Student: How does an antibody grip a mostly helical site where charged side chains, which are costly to take out of water, lie among hydrophobic ones? The target is a stress responsive A/B barrel domain protein.

Target sequence: MTEQTRRSFLGRLAKGAALGGLLLLPGQPASAGSAKKGFIHQVYFWLRKPENEQDKARLLEGLRMLSKVKTIREYHIGVPAGATRDVVDASYAISWMLVFKDKAAQDAYQVDPIHLKFVEEYSALWSKVVVYDSIAVE

Starting antibody Fv: VH: QVQLVQSGAEVKKPGASVKVSCKAFGYTFTPSLMHWVRQAPGQGLEWVGWIYPQYGKTNYAQKFQGRVTMTRDTSISTAYMELSRLRSDDTAVYYCARKDLYEGGKIIWGQGTMVTVSS VL: DIQMTQSPSSVSASVGDRVTIACRASESIGTFLNWYQQRPGKAPQLLIYAASYLASGVPSRFSGSGSGTDFTLTINSLQPEDFATYYCQQTYTTPRTFGGGTKLEIK

Predicted starting complex, target first:
Amino acid sequence: MTEQTRRSFLGRLAKGAALGGLLLLPGQPASAGSAKKGFIHQVYFWLRKPENEQDKARLLEGLRMLSKVKTIREYHIGVPAGATRDVVDASYAISWMLVFKDKAAQDAYQVDPIHLKFVEEYSALWSKVVVYDSIAVE
Amino acid sequence: QVQLVQSGAEVKKPGASVKVSCKAFGYTFTPSLMHWVRQAPGQGLEWVGWIYPQYGKTNYAQKFQGRVTMTRDTSISTAYMELSRLRSDDTAVYYCARKDLYEGGKIIWGQGTMVTVSS
Amino acid sequence: DIQMTQSPSSVSASVGDRVTIACRASESIGTFLNWYQQRPGKAPQLLIYAASYLASGVPSRFSGSGSGTDFTLTINSLQPEDFATYYCQQTYTTPRTFGGGTKLEIK
């Protein structure tokens, strides 16, 4: 990910889509953010053996394979950034952030053969997974 | 304790169907694949297919395509495998198996269901 | 379909011996290979996953190695409970094919 792509992503999330003063016909005003602003799928992994570098490397290998699922719009593979403020939970080993077009794209990801293979082959590495799914309100 | 409990042995005639059940105890049923594997008497292991219980998606070995149907009832944590138009060479022990999501590096197997197909 | 060929088909060995079992895939499967132990009348049990990782509760006398197409299961210092049939299985793609098995018998 380039720095410009990261900044552009964050900038777009900070501003809602502007619709002009044009009166829209009834039907389906899009729910703000669900169809156009994406679906964010954030995952945090805790390893069964937190100090094992081979296990960490293997999980990263699995996430690189998983990043090839075609419905993924954007992804980020990360580690705790080193912040020490009380509100920062830095106890996880690896973070996995995905942007999808919508919930349907995320549902397709869940049953994608690559995702199913990832879960089957790599799940022995982690003791805990926490998932936060969100849709835009702006 | 985590376990998979299968339905009892079946004796069938050629041309019939059999439906084997596999009930999961002690863990959440939906987040992992349920595999079905068979073993004819004195023979090796043969993969039949899997079902993903959360969405009901299936994948079958080509050999069984058109004759096998895998389903589930998530309300009772039970997977099913139905095999139709049975032949004598379908005689085997049928196992369900799944990854243990809580104890890494472990697969939970059902006890097996003997299906005998004879005239 | 990926064919999995095991050799030998059977082995006679004594308690304390070292035994090596080979498994060959018809195309590269990376490290997506499991080994199973099956005792007579029992369901198979996972022994090795991802070619070289010991499954939960498996003794350290078992080890797996290999990647790509050639894989090996090694049992050091055989114990009486190790006399069983061993299967490899590729987990790279569906159908998740098994090898033909290797029966390990007491000499």

Tutor: It needs polar partners for the charges and close packing for the rest. All structures and outcomes here are computed, with nothing measured in a lab. Numbering is sequential along each chain; antibody residues are marked heavy or light, and the others are the target's. Each candidate is compared with the template, the best design so far.

Student: What does light Thr91Ala do in CDR-L3?

Tutor: The modelled interface deteriorates. Light Thr91 hydrogen-bonds to Glu121, and alanine lacks its hydroxyl. That may matter in this setting, but the candidate has no reliable pose to inspect.

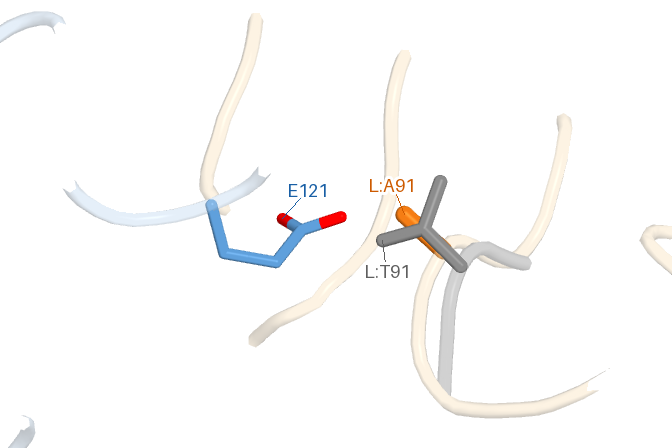
Light Thr91Ala is overlaid on the template's pose near Glu121, with the old side chain gray, the new one orange and the target blue. Each close-up shows one of several predicted models, with close polar atoms joined by dashes; the text counts only contacts that most of the models share.

Student: What about light Phe32Arg in CDR-L1 with light Arg96Lys in CDR-L3?

Tutor: The interface deteriorates sharply, leaving the placement uncertain. In the template, light Phe32 lies against Lys117, Glu121 and Tyr122, while light Arg96 forms a salt bridge with Glu120. Losing the ring or shortening the cation could each be responsible.

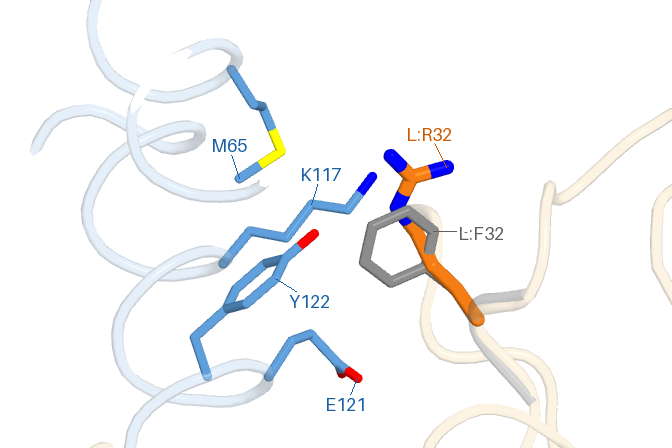
Light Phe32Arg is overlaid on the template's pose beside Met65, Lys117, Glu121 and Tyr122.

Student: And heavy Lys99Arg in CDR-H3 with light Thr93Ser in CDR-L3?

Tutor: This pair improves the modelled interface and becomes the template. Arginine keeps lysine's charge and its hydrogen bond to the Glu120 backbone, while light 93 has no steady contact either way. The guanidinium may offer better bonding geometry, though neither replacement is tested alone.

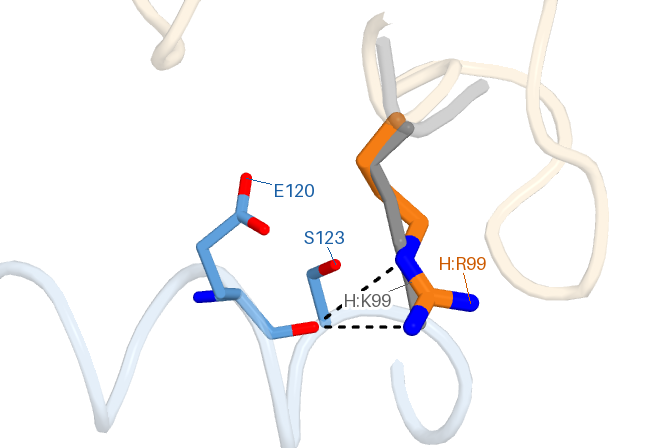
Heavy Lys99Arg is shown with Glu120 and Ser123.

Student: How does light Thr91Ala fare on this template?

Tutor: Again the interface deteriorates. Alanine touches Glu121 without the hydrogen bond. Heavy Tyr55 gains a bond to Asp107, but the light Arg96 salt bridge to Glu120 and the heavy Tyr102 backbone bond to Arg48 disappear, perhaps outweighing that gain.

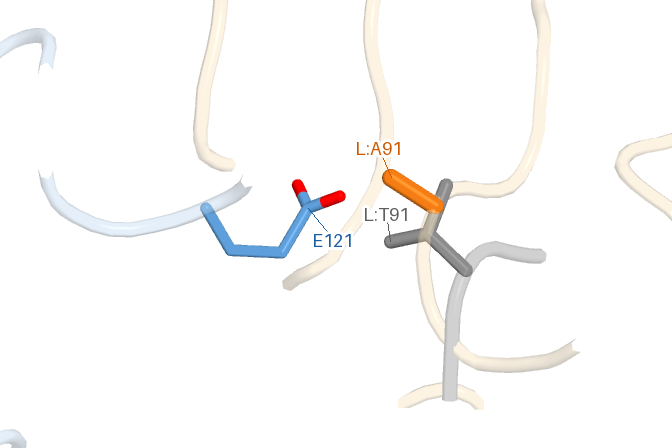
Light Thr91Ala is shown beside Glu121.

Student: What follows from heavy Asp100Leu in CDR-H3?

Tutor: The modelled interface improves, so leucine is carried forward. Neither side chain steadily touches the target, but the pose shifts. Heavy His35 now packs against Glu120, heavy Leu101 against Val119 and heavy Tyr102 against Trp126, while heavy Leu33 and heavy Tyr55 give up some packing. The benefit seems indirect, possibly from reshaping the loop or removing negative charge near an acidic helix.

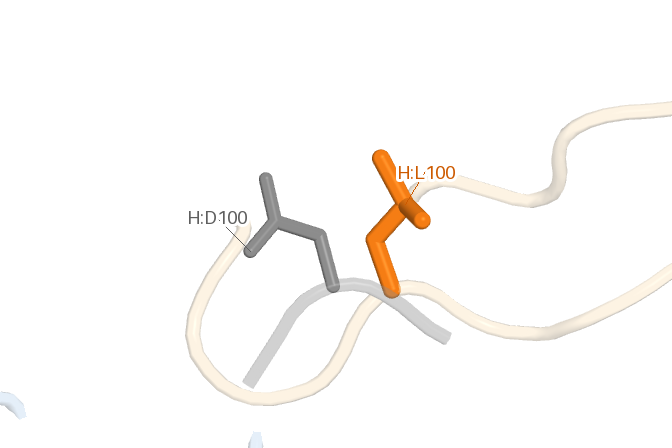
Heavy Asp100Leu is shown with no target residue close enough to draw.

Student: Does heavy Tyr55Phe in CDR-H2 change anything?

Tutor: The interface holds about level, and the template keeps tyrosine. The pose shifts, and the ring leaves Pro26 but still meets Val111, suggesting that the hydroxyl contributes little in this template.

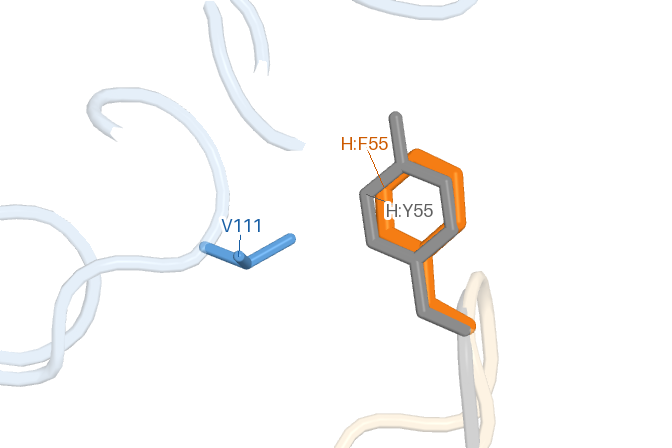
Heavy Tyr55Phe is shown near Val111, with the template laid onto the new pose.

Student: And heavy Tyr52Arg in the same loop?

Tutor: A large deterioration follows, with no dependable pose. Heavy Tyr52 covers Val111 and Leu116, a hydrophobic patch that probably suits an aromatic ring better than a flexible cation.

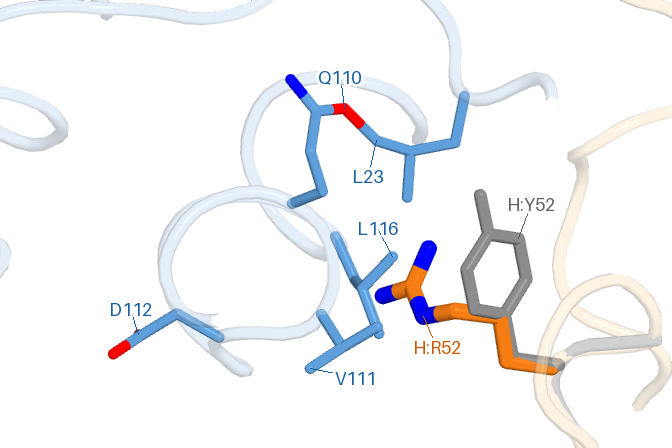
Heavy Tyr52Arg is overlaid on the template's pose near Gln110, Val111, Asp112 and Leu116.

Student: What about heavy Pro31Met in CDR-H1 with heavy Gln54Trp in CDR-H2?

Tutor: The modelled interface deteriorates greatly, and the antibody cannot be placed with confidence. Both original residues graze Leu24, and the glutamine also brushes Leu25. Such faint contacts explain little; added bulk or the loss of proline's rigidity might be the cause.

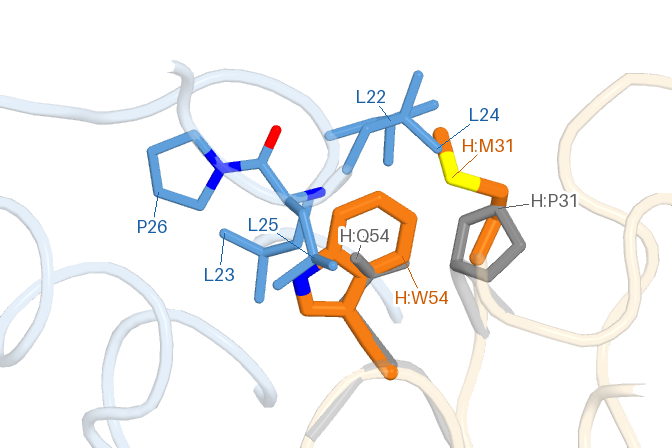
Heavy Gln54Trp and heavy Pro31Met are overlaid on the template's pose beside Leu22 through Pro26.

Student: How about heavy Gly105Trp in CDR-H3 with light Thr91Trp?

Tutor: Together they make the interface deteriorate severely, with no trustworthy pose. Heavy Gly105 skims Ala124 and light Thr91 bonds to Glu121, so there may be no room for an indole at one or both sites.

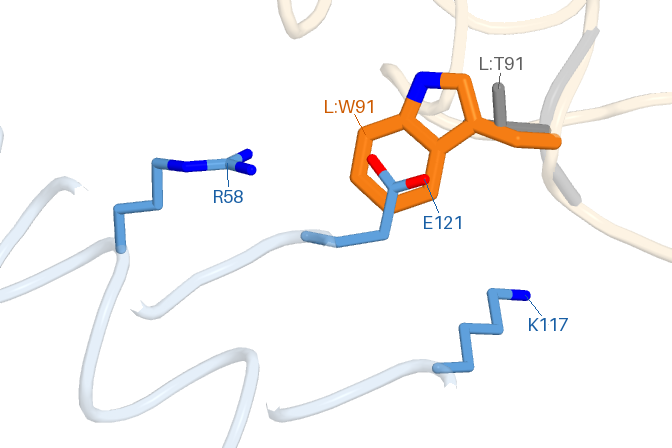
Light Thr91Trp is overlaid on the template's pose with Arg58, Lys117 and Glu121.

Student: And heavy Gly104Leu in CDR-H3 with light Thr91Asn?

Tutor: Here too the deterioration is large and the pose unresolved. Heavy Gly104 only brushes Arg48 and Ala124, but the loop may need its flexibility. Alternatively, asparagine, though polar, may fit poorly beside Glu121.

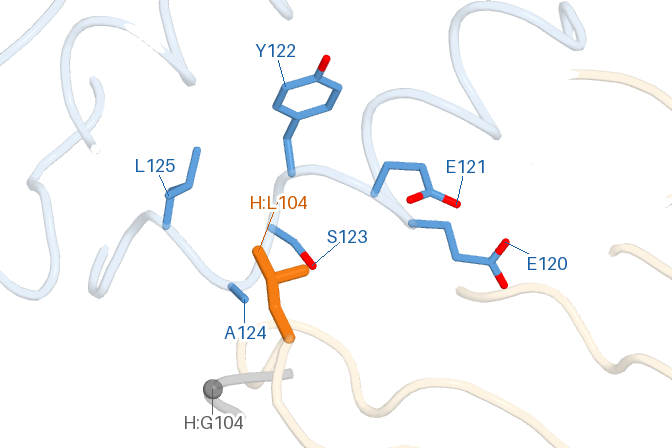
Heavy Gly104Leu is overlaid on the template's pose beside Glu120 through Leu125.

Student: What happens with heavy His35Lys in CDR-H1 and heavy Lys57Met in CDR-H2?

Tutor: The modelled interface deteriorates steeply, and no convincing pose emerges. Heavy His35 hydrogen-bonds to Glu120, and heavy Lys57 rests on Val111. Lysine's charge may not substitute for histidine's geometry, although methionine could share the blame.

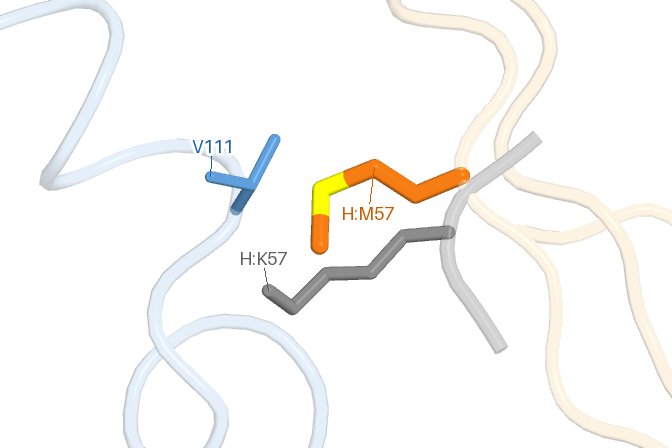
Heavy Lys57Met is shown beside Val111.

Student: What of heavy Leu101Ile in CDR-H3 with light Thr91Ala?

Tutor: The interface improves, and both enter the template. In a shifted pose, isoleucine keeps the packing against Val119 and Ser123 and adds a backbone hydrogen bond to Trp126. Light Ala91 touches Glu121, heavy Tyr55 bonds to Asp107, and heavy Leu33 regains Glu120. Meanwhile heavy Tyr102 loses Arg48 and Trp126, and light Tyr53 loses its bond to Asp55. Since alanine alone sets earlier templates back, beta-branched isoleucine may be compensating by steering the loop, but heavy Leu100 also changes the context.

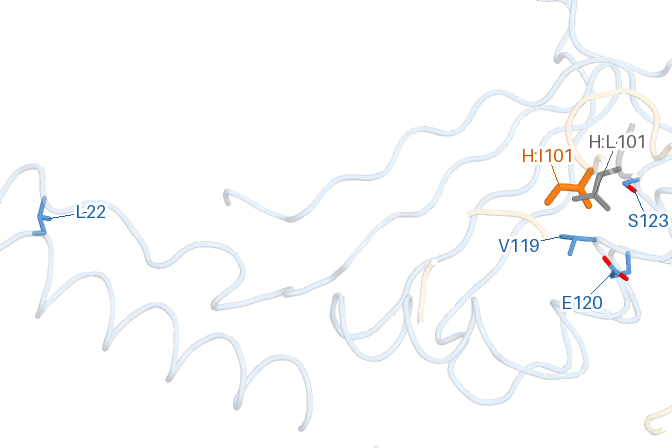
Heavy Leu101Ile is shown with Leu22, Val119, Glu120 and Ser123.

Student: And heavy Ser32Ile in CDR-H1 with light Gly30Ser in CDR-L1?

Tutor: That pair brings a large deterioration. Neither original residue steadily contacts the target, nor does the new serine. The new isoleucine grazes Val119 and Glu120, possibly crowding heavy Ile101, which loses Val119 and its bond to Trp126. Light Thr31 also loses its bond to Arg58, and fresh packing by heavy Tyr102 along Trp126 to Lys128 apparently cannot compensate.

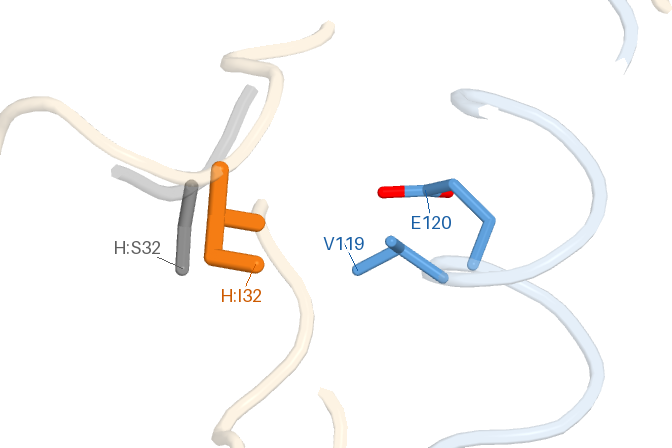
Heavy Ser32Ile is shown with Val119 and Glu120.

Student: What do heavy Phe29Ser in CDR-H1 and light Arg96Tyr do?

Tutor: The modelled interface deteriorates sharply, which the contacts do not explain. Light Arg96 now only brushes Glu121, and heavy Phe29 and both new residues lack steady target contacts. Phenylalanine here commonly anchors CDR-H1, so lost internal support is one possibility; lost positive charge is another.

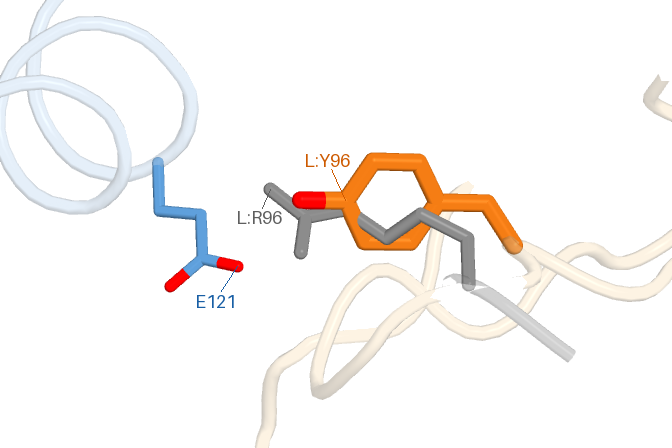
Light Arg96Tyr is shown near Glu121.

Student: Which design comes out best overall?

Tutor: The one carrying heavy Lys99Arg, Asp100Leu and Leu101Ile with light Thr91Ala and Thr93Ser. Its modelled interface improves greatly on the start, though the prediction is only moderately confident.

Its sequence: VH: QVQLVQSGAEVKKPGASVKVSCKAFGYTFTPSLMHWVRQAPGQGLEWVGWIYPQYGKTNYAQKFQGRVTMTRDTSISTAYMELSRLRSDDTAVYYCARRLIYEGGKIIWGQGTMVTVSS VL: DIQMTQSPSSVSASVGDRVTIACRASESIGTFLNWYQQRPGKAPQLLIYAASYLASGVPSRFSGSGSGTDFTLTINSLQPEDFATYYCQQAYSTPRTFGGGTKLEIK

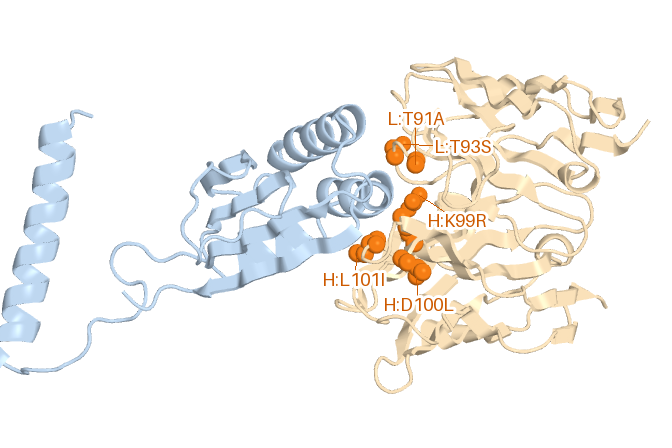
The final complex shows the target in pale blue and the antibody in pale orange, with replaced side chains as orange spheres.

Student: So what does this target want from a binder?

Tutor: The predictions favor aromatic cover, with heavy Trp50, Tyr52 and Tyr55 over the Val111 and Leu116 patch, and light Phe32 against Lys117, Glu121 and Tyr122. They favor hydrogen-bond donors at heavy 35 and 99 for Glu120, alongside bonds from heavy Tyr55 to Asp107, light Thr31 to Arg58 and the light Tyr92 backbone to Lys117. In CDR-H3, they prefer leucine to aspartate at heavy 100, with a branched hydrophobe at heavy 101 against Val119. Light 91 does best small, with alanine favored only in combination.

They disfavor arginine at heavy 52. On the less certain evidence of paired replacements, they also disfavor enlarging the CDR-H3 glycines, remodelling CDR-H1, and replacing light Phe32 or light Arg96.